# Mutating a nanobody against an HPt domain protein

The target is an HPt domain-containing protein from Flavobacteriales, and the sequence shown may be just one domain of it. The binding site is a mostly helical surface with a short stretch of loop.

Target sequence: MEMHPRFDQYDAIFGDDPQAYQEFLEALEATLIKSKRNLLEAAAAQDWNVISATRHSLKPTMTLLGAEPVNDLLHQWRPSMSALDPSALDAMLSLVLDAIADKKAKTA

Starting nanobody (VHH): QVQLQESGGGLVQAGGSLRLSCVASGRTISNDGMVWFRQAPGKERKFVAAILLEMPESAESVKGRFTISRDNAKNTVHLQMNSLKPEDTAVYYCHSKDLGTGAKYWGKGTQVTVSS

Here is the predicted structure of the unmutated complex.
């Protein structure tokens, strides 16, 4: 499944202020790096409080970016599962972070 | 006629707190992108915090200290400012953008002065 993060909603808000856009994207990138780390660690520890909270906090951002495969994958994670495989989540979130880095470079 | 009106600024000692409010009239802002900016004397305007849908985001320089929130029932956006430092001294502006029409709105600004 191909995922192509989109920035049209952020362009609508920040597109006429490249400096503010750069600062916002830097902040968003840092937040997503932390969320990714938290999810990967929580998956290994089966910490469902952290999984649930981080999934909830990510959902609007993934929707705005058009990264619904992340939301779909996290929805599949259930406490009844005997083990979680974080590799697809890691790959998808890395792809989103790469897109943000590319957008930052083009906006600078 | 659409207006954004900031309030809650003032003089505060370093380490203190302020809560800024931005009340909109003339339209409902619940689905707008809402942003706080600040501008210190002689400097460029800087991004402080934004809330897009349900996702707040704060600039790295204020992350952990400043929190943006939205109260849709009161058509209001807030900026909670904790652990204030003299470098936070600036005029703070509320900004909204109607994602449907592209229309942009600015408040007049509210002064925040943090004394050491």
């Amino acid at each position: 499944m191909e995922m192509h993060p989109r920035f049209d909603q952020y362009d609508a808000i920040f597109g006429d202020d490249p400096q503010a856009y750069q600062e916002f994207l830097e902040a968003l990138e840092a937040t997503l790096i932390k969320s990714k780390r938290n999810l990967l660690e929580a998956a290994a520890a089966q910490d469902w409080n952290v999984i649930s909270a981080t999934r909830h906090s990510l959902k609007p951002t993934m929707t705005l970016l058009g990264a619904e495969p992340v939301n779909d994958l996290l929805h599949q994670w259930r406490p009844s599962m005997s083990a979680l495989d974080p590799s697809a989540l890691d790959a998808m979130l890395s792809l989103v972070l790469d897109a943000i880095a590319d957008k930052k470079a083009k906006t600078a | 006629q659409v207006q954004l009106q900031e309030s809650g600024g003032g003089l505060v000692q370093a380490g203190g707190s302020l809560r800024l409010s931005c009340v909109a009239s003339g339209r409902t802002i619940s689905n707008d992108g809402m942003v706080w900016f600040r501008q210190a004397p002689g400097k460029e305007r800087k991004f402080v915090a934004a809330i897009l849908l349900e996702m707040p985001e704060s600039a790295e320089s204020v992350k952990g200290r400043f929190t943006i929130s939205r109260d849709n029932a009161k058509n209001t956006v807030h900026l909670q400012m904790n652990s204030l430092k003299p470098e936070d001294t600036a005029v703070y502006y509320c900004h909204s953008k109607d994602l449907g029409t592209g229309a942009k709105y600015w408040g007049k600004g509210t002064q925040v002065t943090v004394s050491s």

All structures and binding outcomes here are computed, and none has been measured. Residues are numbered sequentially along each chain, with no antibody numbering scheme. Each step mutates the incumbent, the best binder so far, and is compared with it.

## Step 1: S58R

The binder's S58, in CDR2, only grazes target A27. Does S58R leave predicted affinity intact?

No, predicted affinity drops, and the starting design remains the incumbent. Arginine grazes A27 just as serine does, so the contacts do not explain the loss.

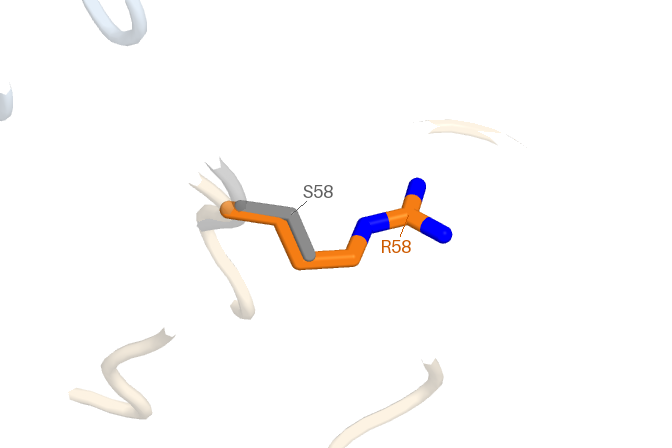
S58R has no target residue near enough to draw; close-ups show old side chains in gray, new ones in orange and target residues in blue. Here and below, any dashes link polar atoms that lie close in one sampled model; the description keeps to bonds found in a majority of the models.

## Step 2: V35M+L52Y+E57M

In CDR1, V35 rests on target F14. In CDR2, L52 meets target Y10, I13 and F24, while E57 lies against F24, A27 and L28 and hydrogen-bonds to T31. Is the binder improved by V35M+L52Y+E57M?

It appears not; predicted binding worsens sharply, and the set is dropped. No reliable pose emerges. Larger side chains at 35 and 52 may crowd the interface, and methionine cannot replace glutamate's hydrogen bond, but no single mutation can be blamed.

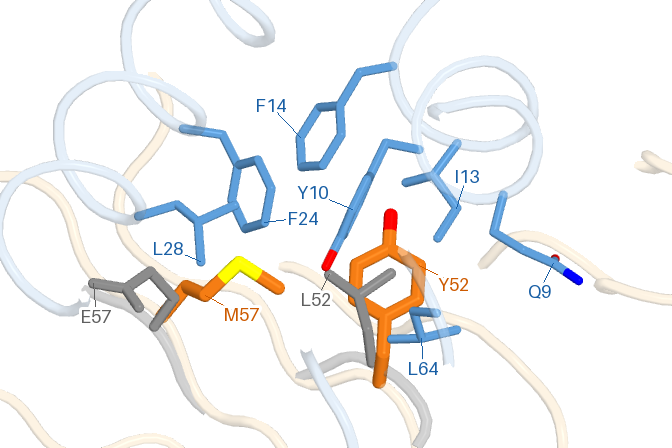
L52Y and E57M are overlaid on the earlier design's pose, near target Y10, I13, F14, F24 and L28.

## Step 3: S58N

The binder's S58 still sits at the fringe of target A27. Is there any predicted binding penalty from S58N?

Yes, a penalty, so serine stays. Asparagine keeps the same faint contact, and binder K63 gains packing against A27. Neither accounts for the decline.

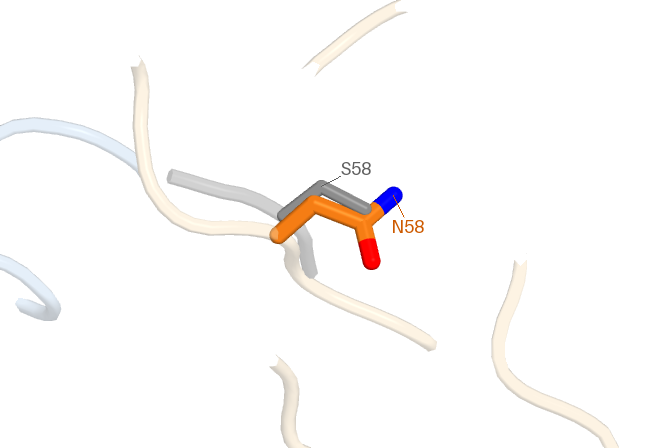
S58N is shown with no target residue in drawing range.

## Step 4: G33N+L53I+E57P

The binder's G33 brushes target I13, L53 leans on target L64, and E57 contacts target F24, A27, L28 and T31. Does predicted affinity survive G33N+L53I+E57P?

No, it falls steeply, and the incumbent holds. The complex has no dependable pose. Proline restricts the backbone and removes the side-chain hydrogen bond to T31, which could disrupt CDR2, though the other mutations may contribute.

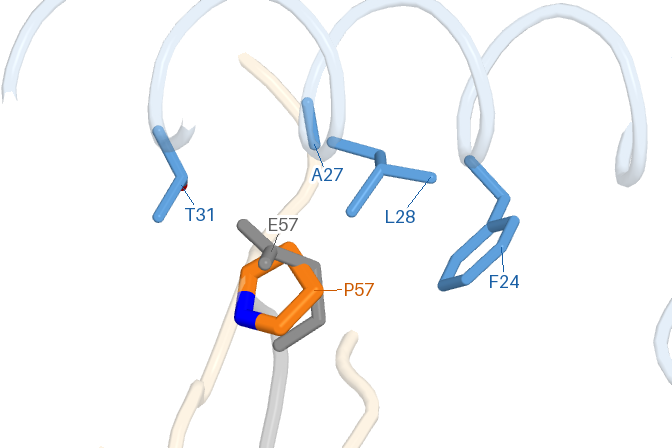
E57P is shown with target F24, A27, L28 and T31.

## Step 5: K97A

In CDR3, K97 presses against target A12 and I13 and hydrogen-bonds to the A12 backbone. Does K97A improve the binder?

It appears so: predicted binding strengthens, and this becomes the incumbent. Alanine keeps the I13 contact. Binder K104 now packs against I13 and hydrogen-bonds to its backbone, while binder L52 reaches target L64. Removing a long, charged side chain probably lets its neighbours settle onto this nonpolar patch, outweighing the lost hydrogen bond.

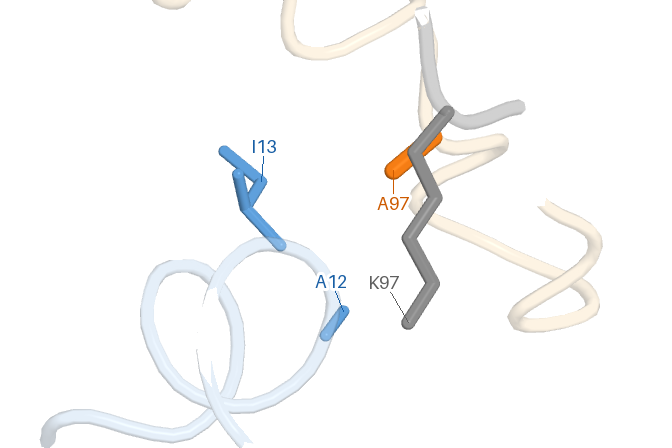
K97A is shown beside target A12 and I13.

## Step 6: S58I

The binder's S58 makes only glancing contact with target A27. Does S58I carry a predicted binding penalty?

None, and no bonus either, so it is not kept. Isoleucine still only skims A27. Binder E57 gains packing on target T31, while binder K63 loses its hydrogen bond to the A27 backbone and K104 lets go of target I13. The added hydrophobic bulk seems to find nothing to cover.

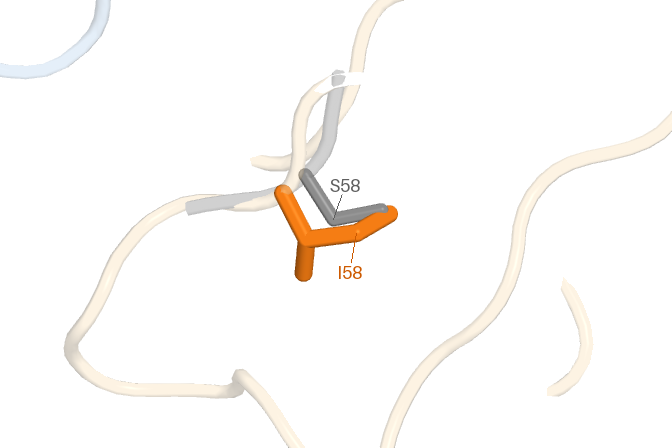
S58I is shown without target residues, as none is close enough.

## Step 7: L52F

The binder's L52 now nestles against target Y10, I13 and L64. Does L52F leave predicted affinity intact?

Predicted affinity actually increases, giving a new incumbent. Phenylalanine retains those partners and adds target Q9, F14 and F24. Binder V35, A97 and L99 also gain contacts, with target I13, A12 and D8 respectively.

The ring plausibly fills this aromatic, hydrophobic surface better than leucine. The gain comes even though binder K46 loses its salt bridge to target E23, and binder F47 and K63 lose backbone hydrogen bonds.

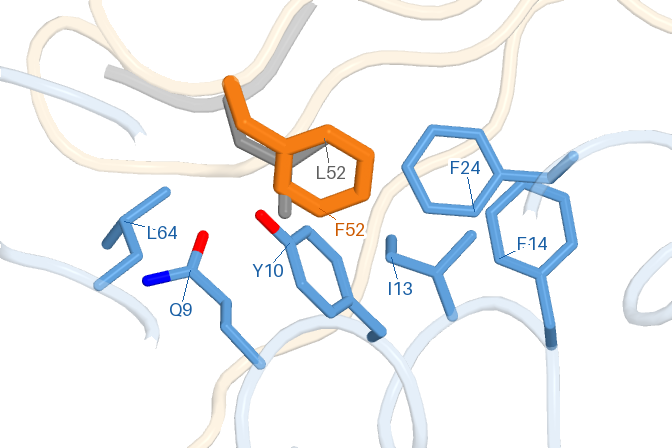
L52F is shown among target Q9, Y10, I13, F14, F24 and L64.

## Step 8: S58A

The binder's S58 continues to brush target A27. Is the binder improved by S58A?

It appears not; predicted binding hardly changes, and the incumbent stays. Alanine makes the same slight contact, suggesting that the serine hydroxyl contributes little.

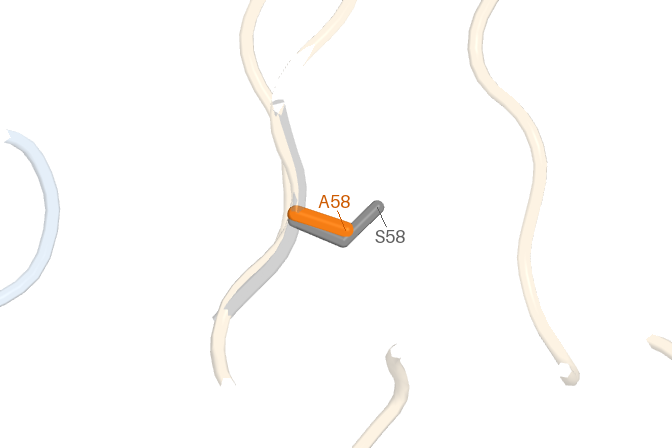
S58A is shown with no target residue near enough to appear.

## Step 9: G33W+F52E+E54S

The binder's G33 grazes target Q9 and I13, and E54 grazes target P60. F52 spans target Q9, Y10, I13, F14, F24 and L64. Is any binding penalty expected from G33W+F52E+E54S?

Yes, a heavy one, and the set is discarded. No convincing pose is found. Glutamate would put a charge on a largely nonpolar surface, and tryptophan may be too large for position 33, but their effects cannot be separated from each other or from E54S.

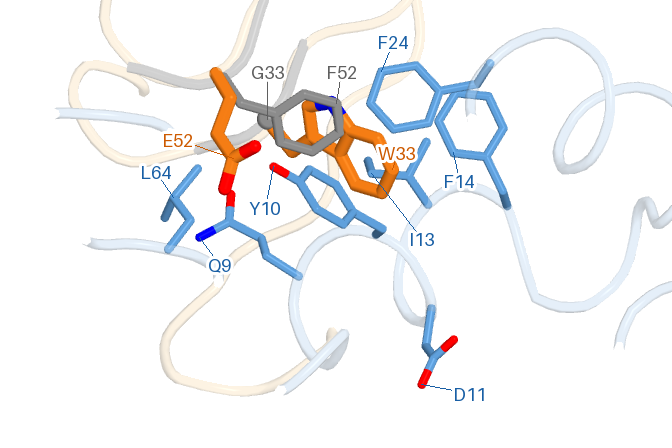
F52E and G33W are overlaid on the earlier design's pose, near target Q9, Y10, I13, F14, F24 and L64.

## Step 10: N31R+F52I+E57R

The binder's N31 just reaches target Q9. F52 covers the patch around target I13, F14 and F24, and E57 lies along target F24, A27 and L28, hydrogen-bonding to T31. Does N31R+F52I+E57R preserve predicted affinity?

No, it drops, and the incumbent stands. R31 finds no stable partner, and I52 gives up target Q9 and F14. R57 keeps glutamate's packing but hydrogen-bonds to target T61 instead. Binder V35, A50 and M55 also lose packing, while F37, K46 and F47 gain contacts. Thinner hydrophobic coverage may be the cause, although no mutation is isolated.

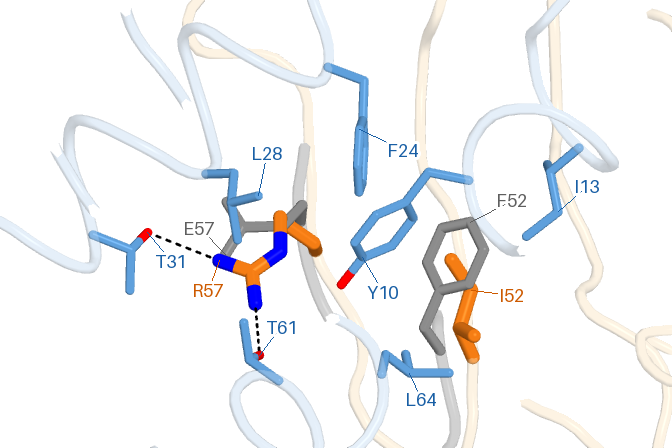
F52I and E57R are shown with target Y10, I13, F24, L28, T31, T61 and L64.

## Step 11: G33V+L53G+P56T

The binder's G33 skims target Q9 and I13, L53 rests on target P60 and L64, and P56 has no lasting target contact. Is the binder improved by G33V+L53G+P56T?

It appears so: predicted binding rises, and all three mutations enter the incumbent. V33 packs against I13, while G53 only brushes P60 and T56 only brushes target T31. Binder F52 trades target Q9 and Y10 for P60, V35 leaves I13, and framework residues F37 and R45 gain packing on target D17.

Valine may supply useful hydrophobic contact while a more flexible CDR2 lets F52 shift. The credit belongs to the set as a whole.

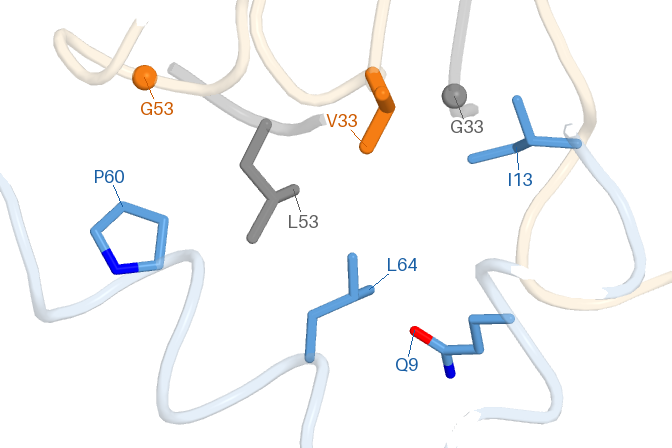
G33V and L53G are shown with target Q9, I13, P60 and L64.

## Step 12: S58G

The binder's S58 remains at the edge of target A27. Any predicted binding penalty from S58G?

None, and no bonus either, so serine is retained. Glycine still grazes A27, which suggests that this contact needs no side chain.

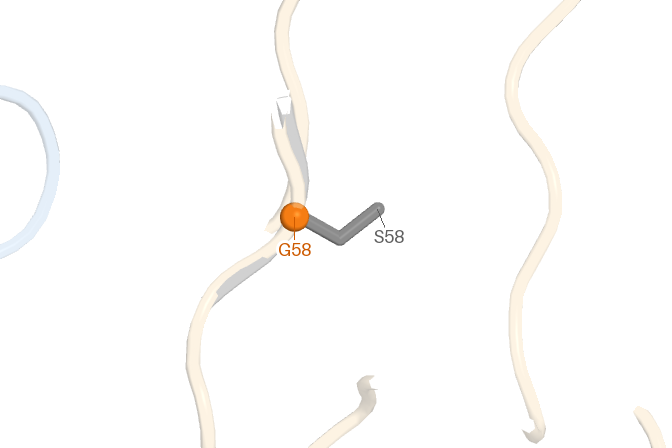
S58G is shown with no target residue close enough to include.

## Step 13: K104R

In CDR3, K104 forms a salt bridge with target D16, packs against target A12 and hydrogen-bonds to the A12 backbone. Does K104R leave predicted affinity intact?

Yes, it is essentially intact, but without a gain the incumbent stays. Arginine reproduces all these interactions, and binder V33 picks up target Y10. Either long, positive side chain seems to suit the acidic D16.

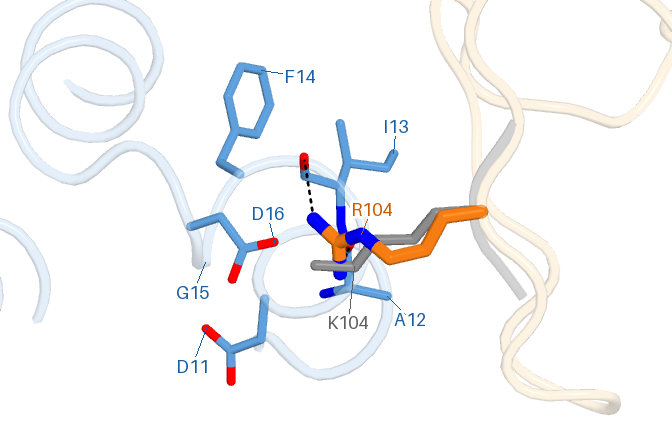
K104R is shown beside target D11, A12, I13, F14, G15 and D16.

## Step 14: V33I

The binder's V33 sits against target I13. Does V33I improve the binder?

It appears not; predicted binding is about the same, and valine stays. Isoleucine additionally reaches target Y10 and L64, and binder E57 gains packing and a hydrogen bond with target T31. Both branched side chains seem to fit, and extra contacts evidently do not guarantee a better prediction.

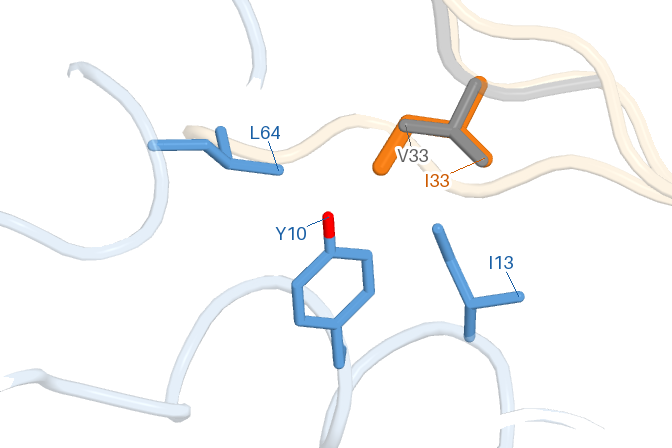
V33I is shown with target Y10, I13 and L64.

## Step 15: V33P+F52G+E57D

The binder's V33 touches target I13, F52 now lies on target P60, T61 and L64, and E57 runs along target F24, A27 and L28. Is there a predicted binding penalty from V33P+F52G+E57D?

Yes, a large one, and the incumbent is unchanged. No trustworthy pose remains. Glycine removes the ring, aspartate shortens the reach of position 57, and proline may distort CDR1. Any or all of these could be responsible.

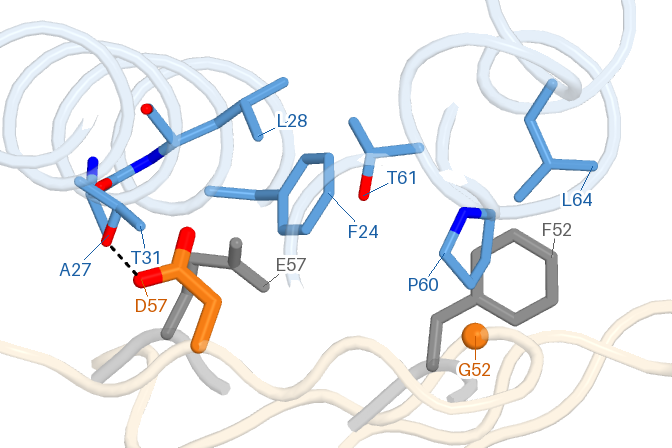
E57D and F52G are shown with target F24, A27, L28, T31, P60, T61 and L64.

## Step 16: S58R

The binder's S58 still makes marginal contact with target A27. In the present incumbent, does S58R leave predicted affinity intact?

Yes, it is intact but no higher, so the mutation is not adopted. Arginine only grazes A27, while binder E57 gains packing and a hydrogen bond with target T31. The same mutation was unfavorable in the starting design, so its effect seems to depend on the surrounding sequence.

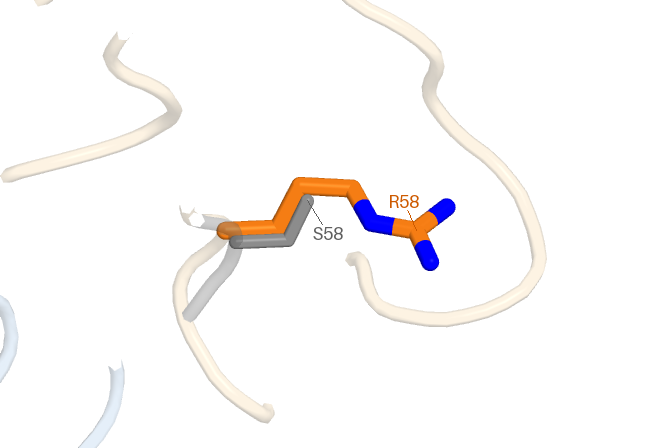
S58R is shown with no target residue within drawing distance.

## What this target wants from a binder

The best design carries G33V+L52F+L53G+P56T+K97A. It is predicted to bind far better than the start, with a confidently modelled interface.

Final sequence: QVQLQESGGGLVQAGGSLRLSCVASGRTISNDVMVWFRQAPGKERKFVAAIFGEMTESAESVKGRFTISRDNAKNTVHLQMNSLKPEDTAVYYCHSADLGTGAKYWGKGTQVTVSS

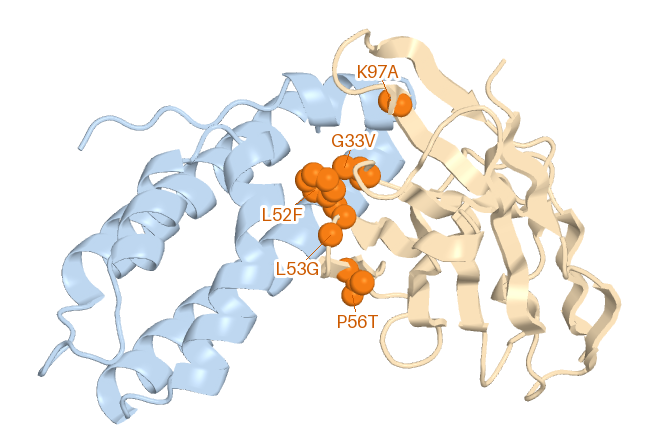
The whole final complex is shown with the target in pale blue, the binder in pale orange and side chains that differ from the start as orange spheres.

The predictions favor broad hydrophobic coverage of target I13, F14, F24 and L64. Binder V33, A97 and L99 gather around I13, while V35 and framework F37 and F47 cover F14. F47, A50 and E57 meet F24. In CDR2, F52 lies on target P60, T61 and L64, and M55 on T31, L32, L58 and T61.

The clearest preferences, each shown by a lone mutation, are phenylalanine over leucine at binder position 52 and alanine over lysine at 97. Valine and isoleucine serve equally at 33, while glycine at 53 and threonine at 56 are supported only in combination with G33V.

Polar contacts complete the modelled interface. Lysine or arginine at binder position 104 pairs with target D16, and binder R45 pairs with target D17. Binder E54 hydrogen-bonds to target H56, and binder H95 to the target's I13 backbone. R45, E54 and H95 are never mutated on their own, so their individual importance is unknown.

The predictions discourage combinations that replace E57 or put a small or charged residue at 52. All such sets fare worse, though none isolates a cause. Position 58 offers little, since no substitution tried there improves predicted binding.